Substitutions in a minibinder against a DUF1579 domain-containing protein

The target was a DUF1579 domain-containing protein from Gammaproteobacteria. Its binding site consisted of strands bearing nonpolar and aromatic side chains, bordered by loops rich in acidic residues. The binder was a helical miniprotein of 83 residues. All structures and binding effects described here were computed, and none was measured.

Target sequence: MTDGIERLHFMVGEWNIDAFRPNESGEWVSSPVPTETRIDSVFDGAFLQEDEVKMMLGDQVVRFFIMWSYDKYRNVYRMVASDDHDGLTDILEGGFNDGTDTIVVSNQTTGTAPEDESGNKAFLRLTSTQNTPDRFTDEMHESYDGGESWEAVYRAIHTRKA

Starting binder sequence: MKKKVSPDVTIMIRAEVKLRRKLRAKGLSSASSKVMDKLLEKAAKEIDEGTPDVNSKDFRLVMHLLIRQYAFSGITVAELKKQ

Here is the predicted structure of the unmutated complex.
């Protein structure tokens, strides 16, 4: 399939989410509380938008705004993520792995990664894989050593609502 | 006036410190984890001493991790208390 925003249209819809994180043995474990989201095609198909993604941080709600685009001037996909906890706007960019239905985006090249007092950056790498027309899987990894090694953070399996 | 760290955030920080200590003890830590392990230990110590600097870049990066580890994974504070 040729690159362009249309190649991301598998994300459009209403989704139930089963989310997982690694335990101390490296096994994926999930919460019994399912979540959900909605991803829209907006501005006549120019962007995908996922707004008011609500996540629980203990007894607090953190809300995300997420937008996907394809930059035809640079031939790159971008995902912008902002949250209402600290107002972070993080920009991840990248593309599909050759011959696959997996897109990989990262903030390593965008200059938007937050950092600690010593200047160590929180690099993110998101992979999104279309498993079927009705299922896609996100995996998030982080690196604090400049991309030399990566830690698995979460996996989110999206199943299309009926 | 200084903001206080919520009880739930305190529980998450302590749980993450405990998890990462176990991973190190088993030889399962990545080289990347060294940076965040130190930040988490620092945050936990500051909380125990009543001196957390919640506006520092170090503490904010800990919160950035907690959002990814707990908010996106859906792991509840009740589940952490069982560990």
């Amino acid at each position: 399939m040729t690159d362009g925003i249309e190649r991301l249209h598998f994300m459009v819809g209403e989704w139930n989410i089963d989310a997982f994180r690694p335990n101390e043995s490296g096994e994926w474990v999930s919460s019994p509380v399912p979540t959900e989201t909605r991803i829209d095609s907006v501005f006549d198909g120019a962007f995908l938008q996922e707004d008011e993604v609500k996540m629980m941080l203990g007894d607090q709600v953190v809300r995300f705004f997420i937008m996907w685009s394809y930059d035809k001037y640079r031939n790159v996909y971008r995902m912008v993520a902002s949250d209402d906890h600290d107002g972070l706007t993080d920009i991840l960019e990248g593309g599909f792995n050759d011959g696959t239905d997996t897109i990989v985006v990262s903030n390593q090249t965008t200059g938007t990664a937050p950092e600690d007092e010593s200047g160590n950056k929180a690099f993110l790498r998101l992979t999104s894989t279309q498993n079927t027309p009705d299922r896609f899987t996100d995996e998030m990894h982080e690196s604090y050593d400049g991309g030399e090694s990566w830690e698995a953070v979460y996996r989110a399996i999206h199943t299309r609502k009926a | 006036m200084k903001k206080k760290v919520s009880p739930d955030v305190t529980i998450m920080i302590r749980a993450e410190v405990k998890l990462r200590r176990k991973l190190r003890a088993k030889g399962l830590s990545s080289a990347s984890s060294k940076v965040m392990d130190k930040l988490l230990e620092k945050a936990a110590k500051e909380i125990d001493e009543g001196t957390p600097d919640v506006n520092s870049k170090d503490f904010r990066l800990v919160m950035h991790l907690l959002i990814r580890q707990y908010a996106f994974s859906g792991i509840t504070v009740a589940e952490l208390k069982k560990q």

In the starting model, binder helix 1 ran past target R21 and E24, helix 2 lay against target Y144 and S149, and helix 3 stretched from the acidic loop at target E115 to the strands carrying M55, F64 and Y154. Each mutant was built on and compared with the template, meaning the best design up to that point. Substitutions always refer to binder positions.

1. L19->R replaced a leucine in helix 1 that rested against target E24. The modelled interface improved, and this mutant became the template. R19 kept the E24 contact, reached target N23 and hydrogen-bonded to the backbone of target P22, while binder L23 and K26 gained contacts with target S25. A long side chain with a hydrogen-bonding tip probably suited this polar edge better than leucine, despite the nearby positive charge of target R21.

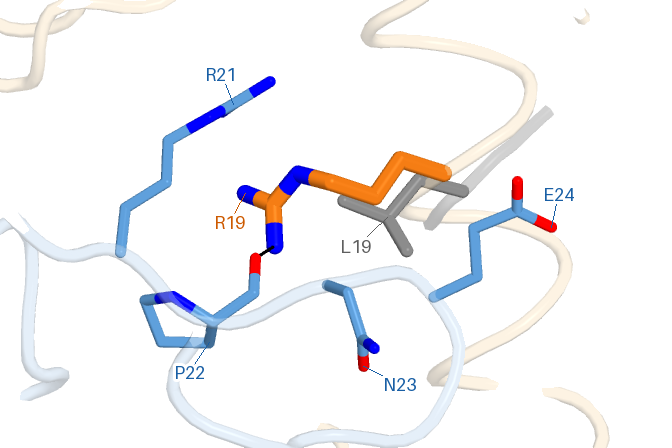
L19->R beside target R21, P22, N23 and E24, with the old side chain gray, the new one orange and target residues blue. Only one of the repeated predictions is pictured each time, with dashes for its possible hydrogen bonds; the text counts only contacts that most of the models share.

2. F72->Q put a polar amide in place of a helix 3 aromatic ring that contacted target M55, F64 and Y154. Predicted affinity decreased. Q72 retained only the M55 contact, and binder R19 and G74 lost hydrogen bonds elsewhere. Glutamine was probably too slim and too polar to cover this hydrophobic patch as the ring had.

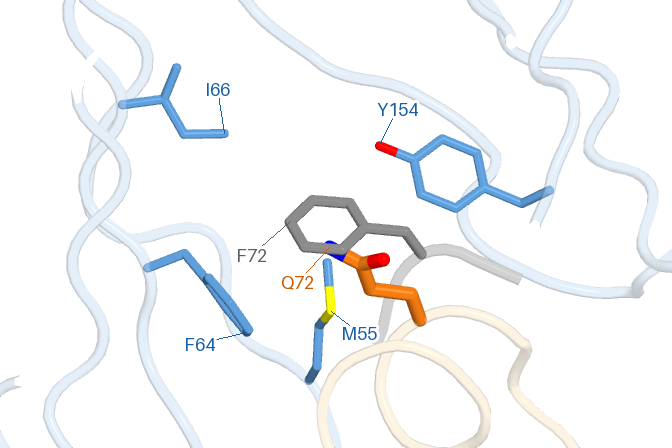
F72->Q with target M55, F64, I66 and Y154.

3. K22->R exchanged one basic residue for another in helix 1, where the lysine formed a salt bridge with target E24. Predicted binding was unchanged, and the template kept K22. Arginine made the same salt bridge, suggesting that either positive side chain could serve this glutamate. Binder R19 lost its hydrogen bond to target P22 at no evident net cost.

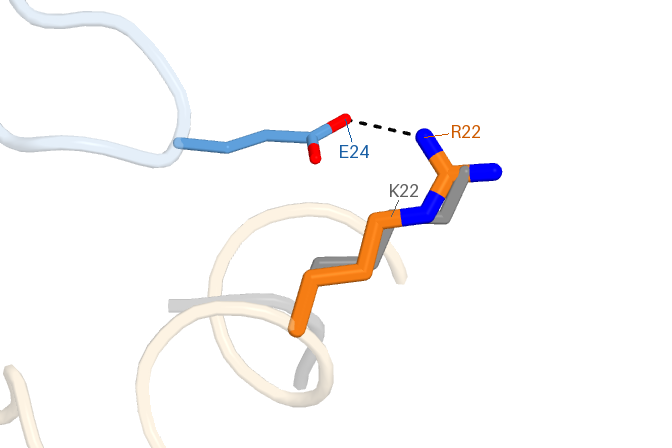
K22->R next to target E24.

4. G74->L added a side chain in the loop after helix 3, where the glycine backbone hydrogen-bonded to target S31. The modelled interface deteriorated. L74 reached target V33 and M55, but the S31 bond disappeared, as did hydrogen bonds from binder R19 and S32. Glycine allows backbone angles that other residues disfavor, so leucine may have distorted the turn at a cost its nonpolar contacts did not repay.

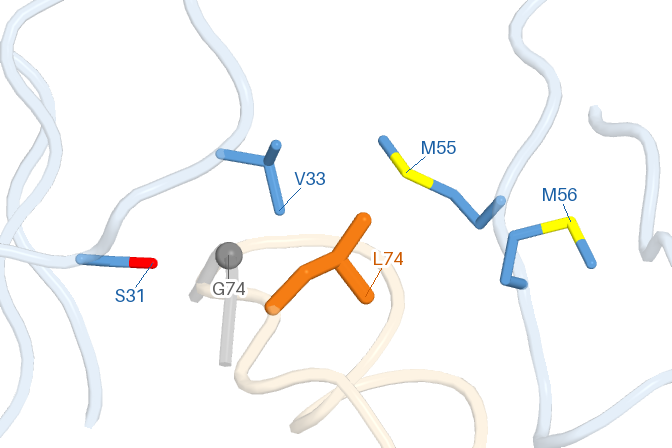
G74->L with target S31, V33, M55 and M56.

5. In L66->I, a helix 3 leucine that only grazed target L57 was replaced by its isomer. There was no appreciable change in predicted affinity, and the substitution was not retained. I66 in the binder made no persistent contact with the target. With so little of the position engaged, different branching apparently mattered little.

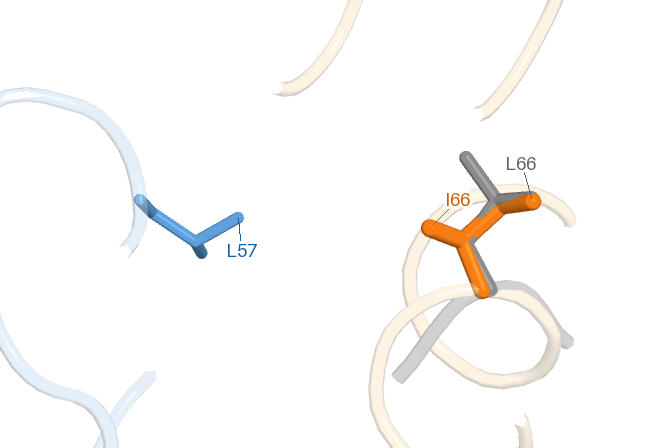
L66->I near target L57.

6. E79->D shortened an acidic side chain in helix 4 that lay against target P32. Predicted binding stayed about level, so E79 remained. Aspartate preserved the P32 contact, which evidently did not require the longer side chain. Binder Q69 and Y70 gained hydrogen bonds to target R21, without a discernible net benefit.

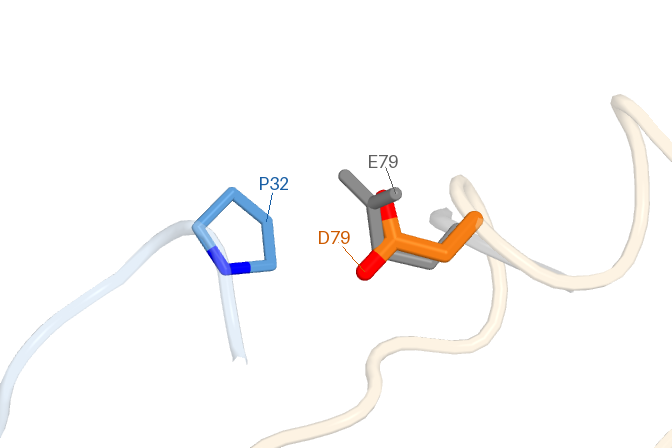
E79->D beside target P32.

7. S32->A removed a hydroxyl in helix 2 that hydrogen-bonded to the backbone of target Y144; the serine also contacted target S149. The modelled interface neither improved nor deteriorated, and the template stood. A32 kept the backbone hydrogen bond to S149 and additionally touched target W150 and E151. These contacts, with new hydrogen bonds from binder R19 and K26, may have offset the missing hydroxyl.

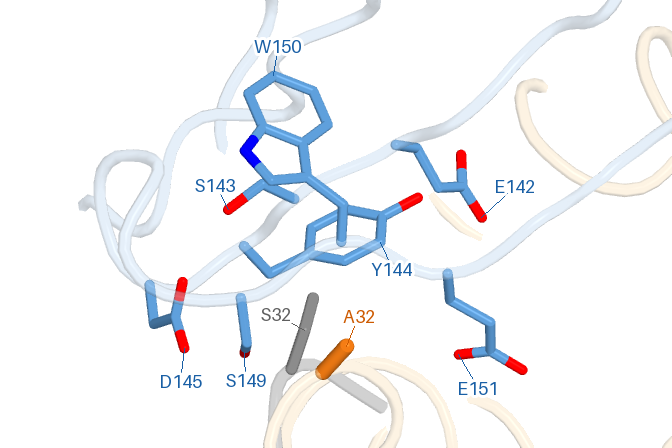
A view of S32->A with target E142 to D145 and S149 to E151.

8. L66->M placed an unbranched, flexible side chain at the helix 3 position where leucine had made only glancing contact with target L57. Predicted affinity increased, and the template now carried both R19 and M66. The methionine itself had no lasting target contact. Elsewhere, binder S6 met target L57, binder H64 hydrogen-bonded to target D86, and binder D8 moved its hydrogen bond from the backbone of target D59 to that of G58, leaving the repulsive D59 charge behind. The benefit was therefore probably indirect, perhaps an adjustment of helix packing that the branched leucine and isoleucine did not allow.

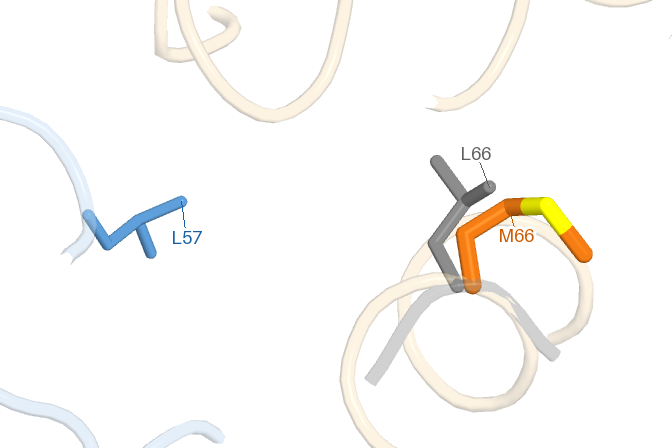
L66->M near target L57.

9. S73->A removed the hydroxyl from a serine at the end of helix 3 that sat against target R21. Predicted binding was reduced. A73 only brushed target A19, R21, S31 and Y154, and the salt bridge between binder R20 and target E151 was lost. A small polar group seemed a better neighbor for the arginine than a methyl group, although the serine had shown no hydrogen bond to it.

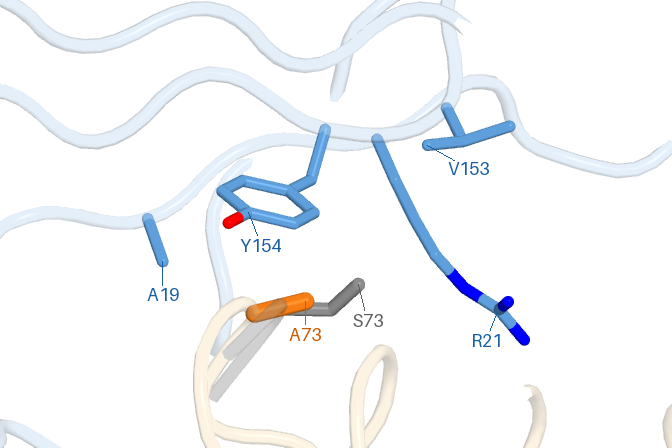
S73->A among target A19, R21, V153 and Y154.

10. F72->L substituted an aliphatic side chain for the ring, which in the current template contacted target V53, F64, I66 and Y154. The result was a decrease in predicted affinity. L72 still touched F64 and Y154 but no longer reached V53 or I66, and binder A71 shifted from target M55 to K54. Taken with the glutamine mutant, this suggested that the patch needed a side chain that was large as well as nonpolar.

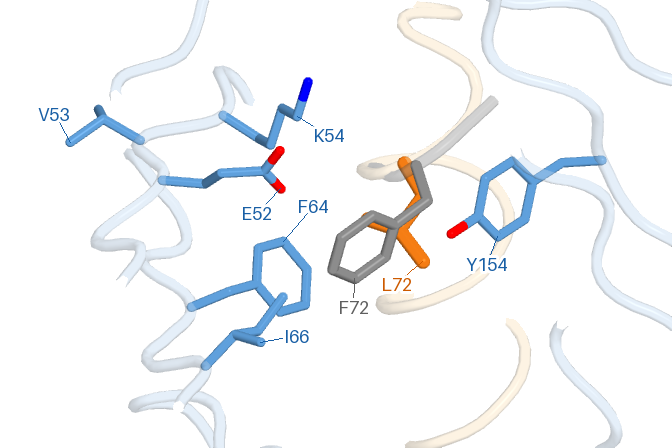
F72->L with target V53, F64, I66 and Y154 among the surrounding residues.

11. R19->K kept the positive charge at a position where arginine hydrogen-bonded to the backbone of target P22 and lay along target N23 and E24. The modelled interface deteriorated. K19 reproduced these contacts, so the local interactions did not explain the result. Farther away, binder H64 lost its hydrogen bond to target D86, and binder Q69 lost those to target R21 and Y144. Charge alone appeared insufficient, and the broader guanidinium group may have seated the binder differently.

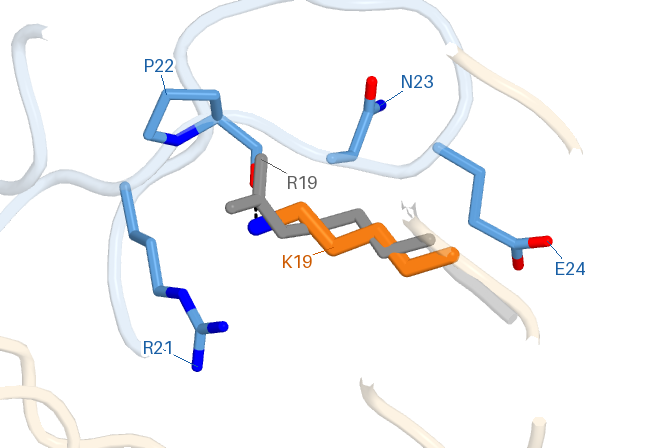
R19->K alongside target R21, P22, N23 and E24.

12. K57->Y introduced an aromatic residue in helix 3, where the lysine formed a salt bridge with target E115 and contacted target D116 and E117. Predicted affinity decreased sharply. Y57 stayed against D116 and E117 and made a backbone hydrogen bond to E117, but the salt bridge was gone. Removing a positive charge from beside this run of acidic residues was the likely cause, particularly as binder D58 already brought a negative charge close to D116.

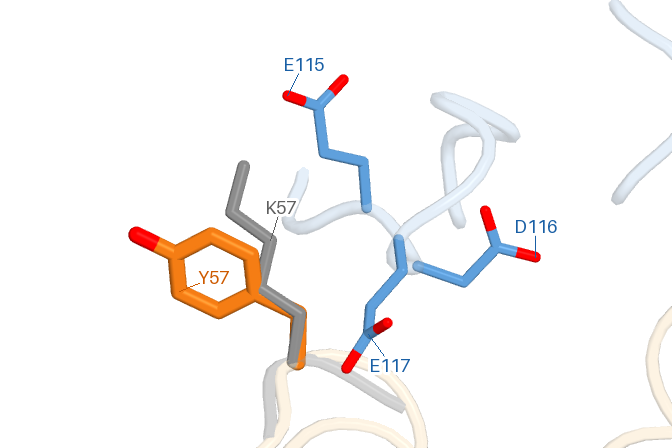
K57->Y facing target E115, D116 and E117.

13. R19->L restored the starting residue, now in the presence of M66, in place of the arginine that contacted target P22, N23 and E24. Predicted binding was greatly reduced. L19 touched N23 and E24 but could not donate a side-chain hydrogen bond to P22, and binder L23 lost contact with target S25. Relief of the like-charge pairing with target R21 did not compensate. The order of arginine, then lysine, then leucine suggested that a long, basic hydrogen-bond donor helped here and that the form of its tip also mattered.

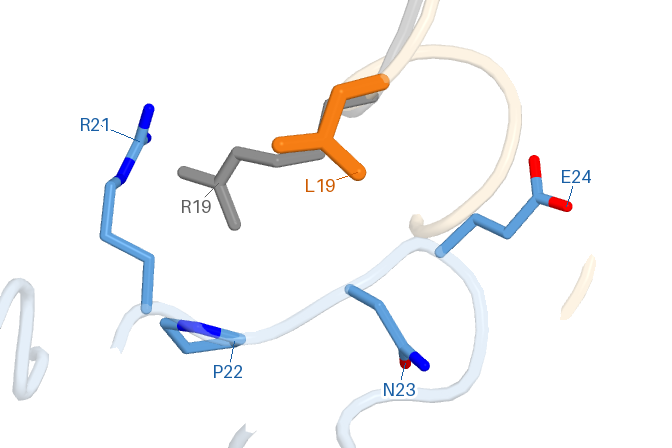
R19->L against target R21, P22, N23 and E24.

14. F72->I placed a beta-branched residue at the position contacting target V53, F64, I66 and Y154. The modelled interface deteriorated markedly. I72 in the binder touched target M55, F64 and Y154 but, like leucine, missed V53 and I66. All three replacements thus pointed to a need for the bulk and flat face of the ring. Isoleucine may have paid a further penalty because branching next to the backbone is less favorable in a helix.

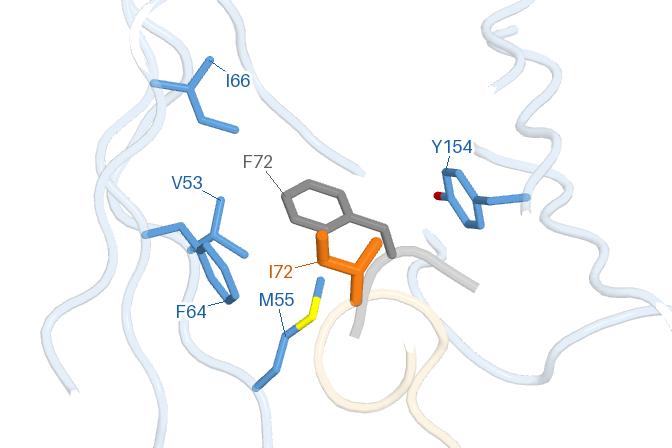
F72->I surrounded by target V53, M55, F64, I66 and Y154.

15. L23->Q made a helix 1 position polar where leucine had lain across target E24 and S25. A decrease in predicted affinity followed. Q23 kept only the E24 contact, while binder R19 lost contact with E24 and binder S32 with target S149. Although this target loop is polar, leucine probably fitted against its carbon atoms better than glutamine, which formed no compensating hydrogen bond.

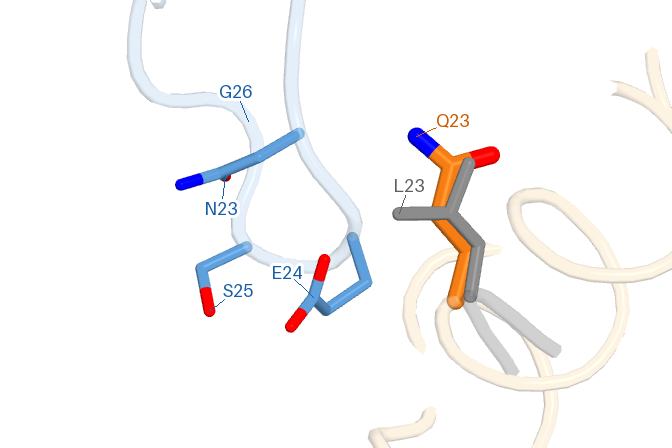
L23->Q beside target N23, E24, S25 and G26.

16. R68->Q shortened and neutralized a helix 3 side chain that rested on target F64. Predicted binding was reduced. Q68 made only marginal contact with target L124, M140, E142, V153 and Y154, and the salt bridge between binder E16 and target R21 disappeared. Arginine can lie favorably against an aromatic ring, and glutamine probably lacked the reach or the charge to do the same.

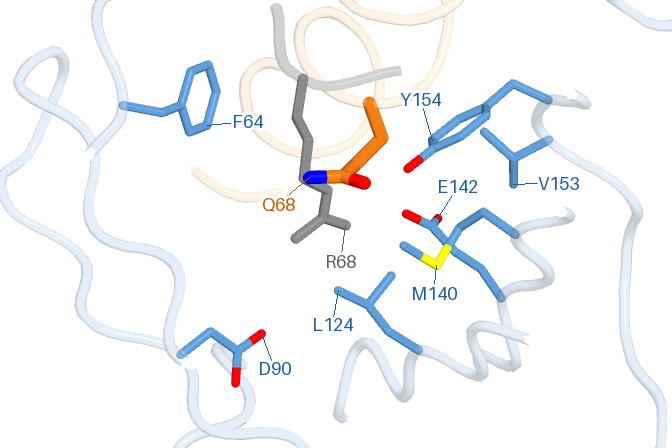
R68->Q with target F64, D90, L124, M140, E142, V153 and Y154.

17. L61->I moved the branch point of a helix 3 side chain that contacted target P114, E115 and D116. The modelled interface deteriorated. I61 kept E115 and D116 and reached target A122 and Y144, but lost P114; binder S32 also lost its hydrogen bond to the Y144 backbone. Because the two residues are alike in size and hydrophobicity, a poorer fit of shape against the loop was the likeliest explanation.

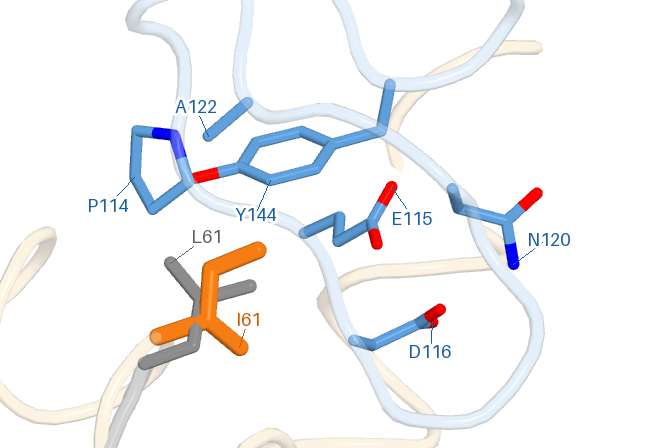
L61->I with target P114, E115, D116, N120, A122 and Y144.

18. A31->S added a hydroxyl in helix 2, where alanine made only fleeting contact with target D145 and S149. Predicted affinity was essentially unchanged, and the template was kept. The new serine hydrogen-bonded to D145, and binder K42 gained a salt bridge with target E117, while binder S6 and V9 lost contact with target L57. These changes may have cancelled, and a hydrogen bond at an interface rim often adds little because water competes for both partners.

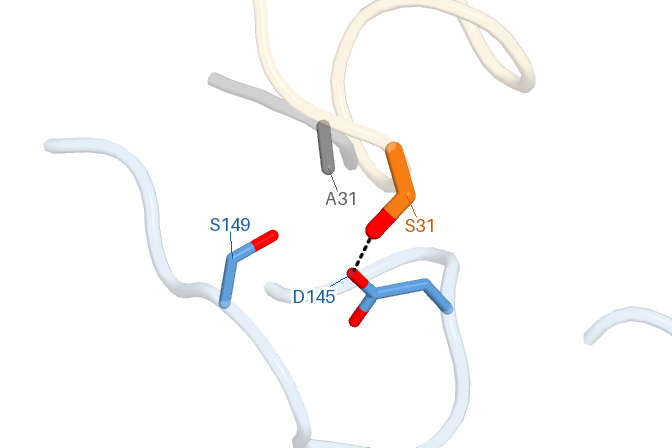
A31->S near target D145 and S149.

The best design was the mutant from paragraph 8, which differed from the start by L19->R/L66->M. Its predicted binding was improved over that of the starting binder, and its interface was modelled with confidence.

Final binder sequence: MKKKVSPDVTIMIRAEVKRRRKLRAKGLSSASSKVMDKLLEKAAKEIDEGTPDVNSKDFRLVMHLMIRQYAFSGITVAELKKQ

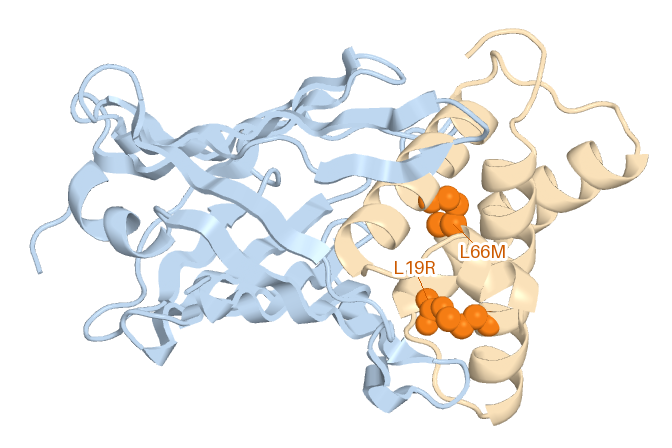
The whole final complex, with the target pale blue, the binder pale orange and the side chains that differ from the start shown as orange spheres.

Overall, the predictions favored an interface carried by helices 3 and 1. In helix 3, they called for a large aromatic ring at binder position 72 over target V53, F64, I66 and Y154, and a positive charge at 57 against the acidic E115 to E117 loop. They also preferred leucine at 61, arginine at 68 and serine at 73, with glycine at 74 in the following turn. Methionine was favored at 66, apparently for an indirect effect. In helix 1, facing target P22 to S25, they favored arginine at 19, leucine at 23 and either basic residue at 22. Binder positions 31, 32 and 79 tolerated the conservative substitutions tested.

The changes to avoid, on these predictions, were above all a neutral aromatic residue at 57, leucine at 19 and a smaller side chain at 72, especially isoleucine. Adding bulk at 74, shortening 68, making 23 polar or removing the hydroxyl at 73 also reduced predicted binding. Even close chemical relatives, lysine at 19 and isoleucine at 61, were disfavored, suggesting that this target selected for side-chain shape as well as charge and polarity.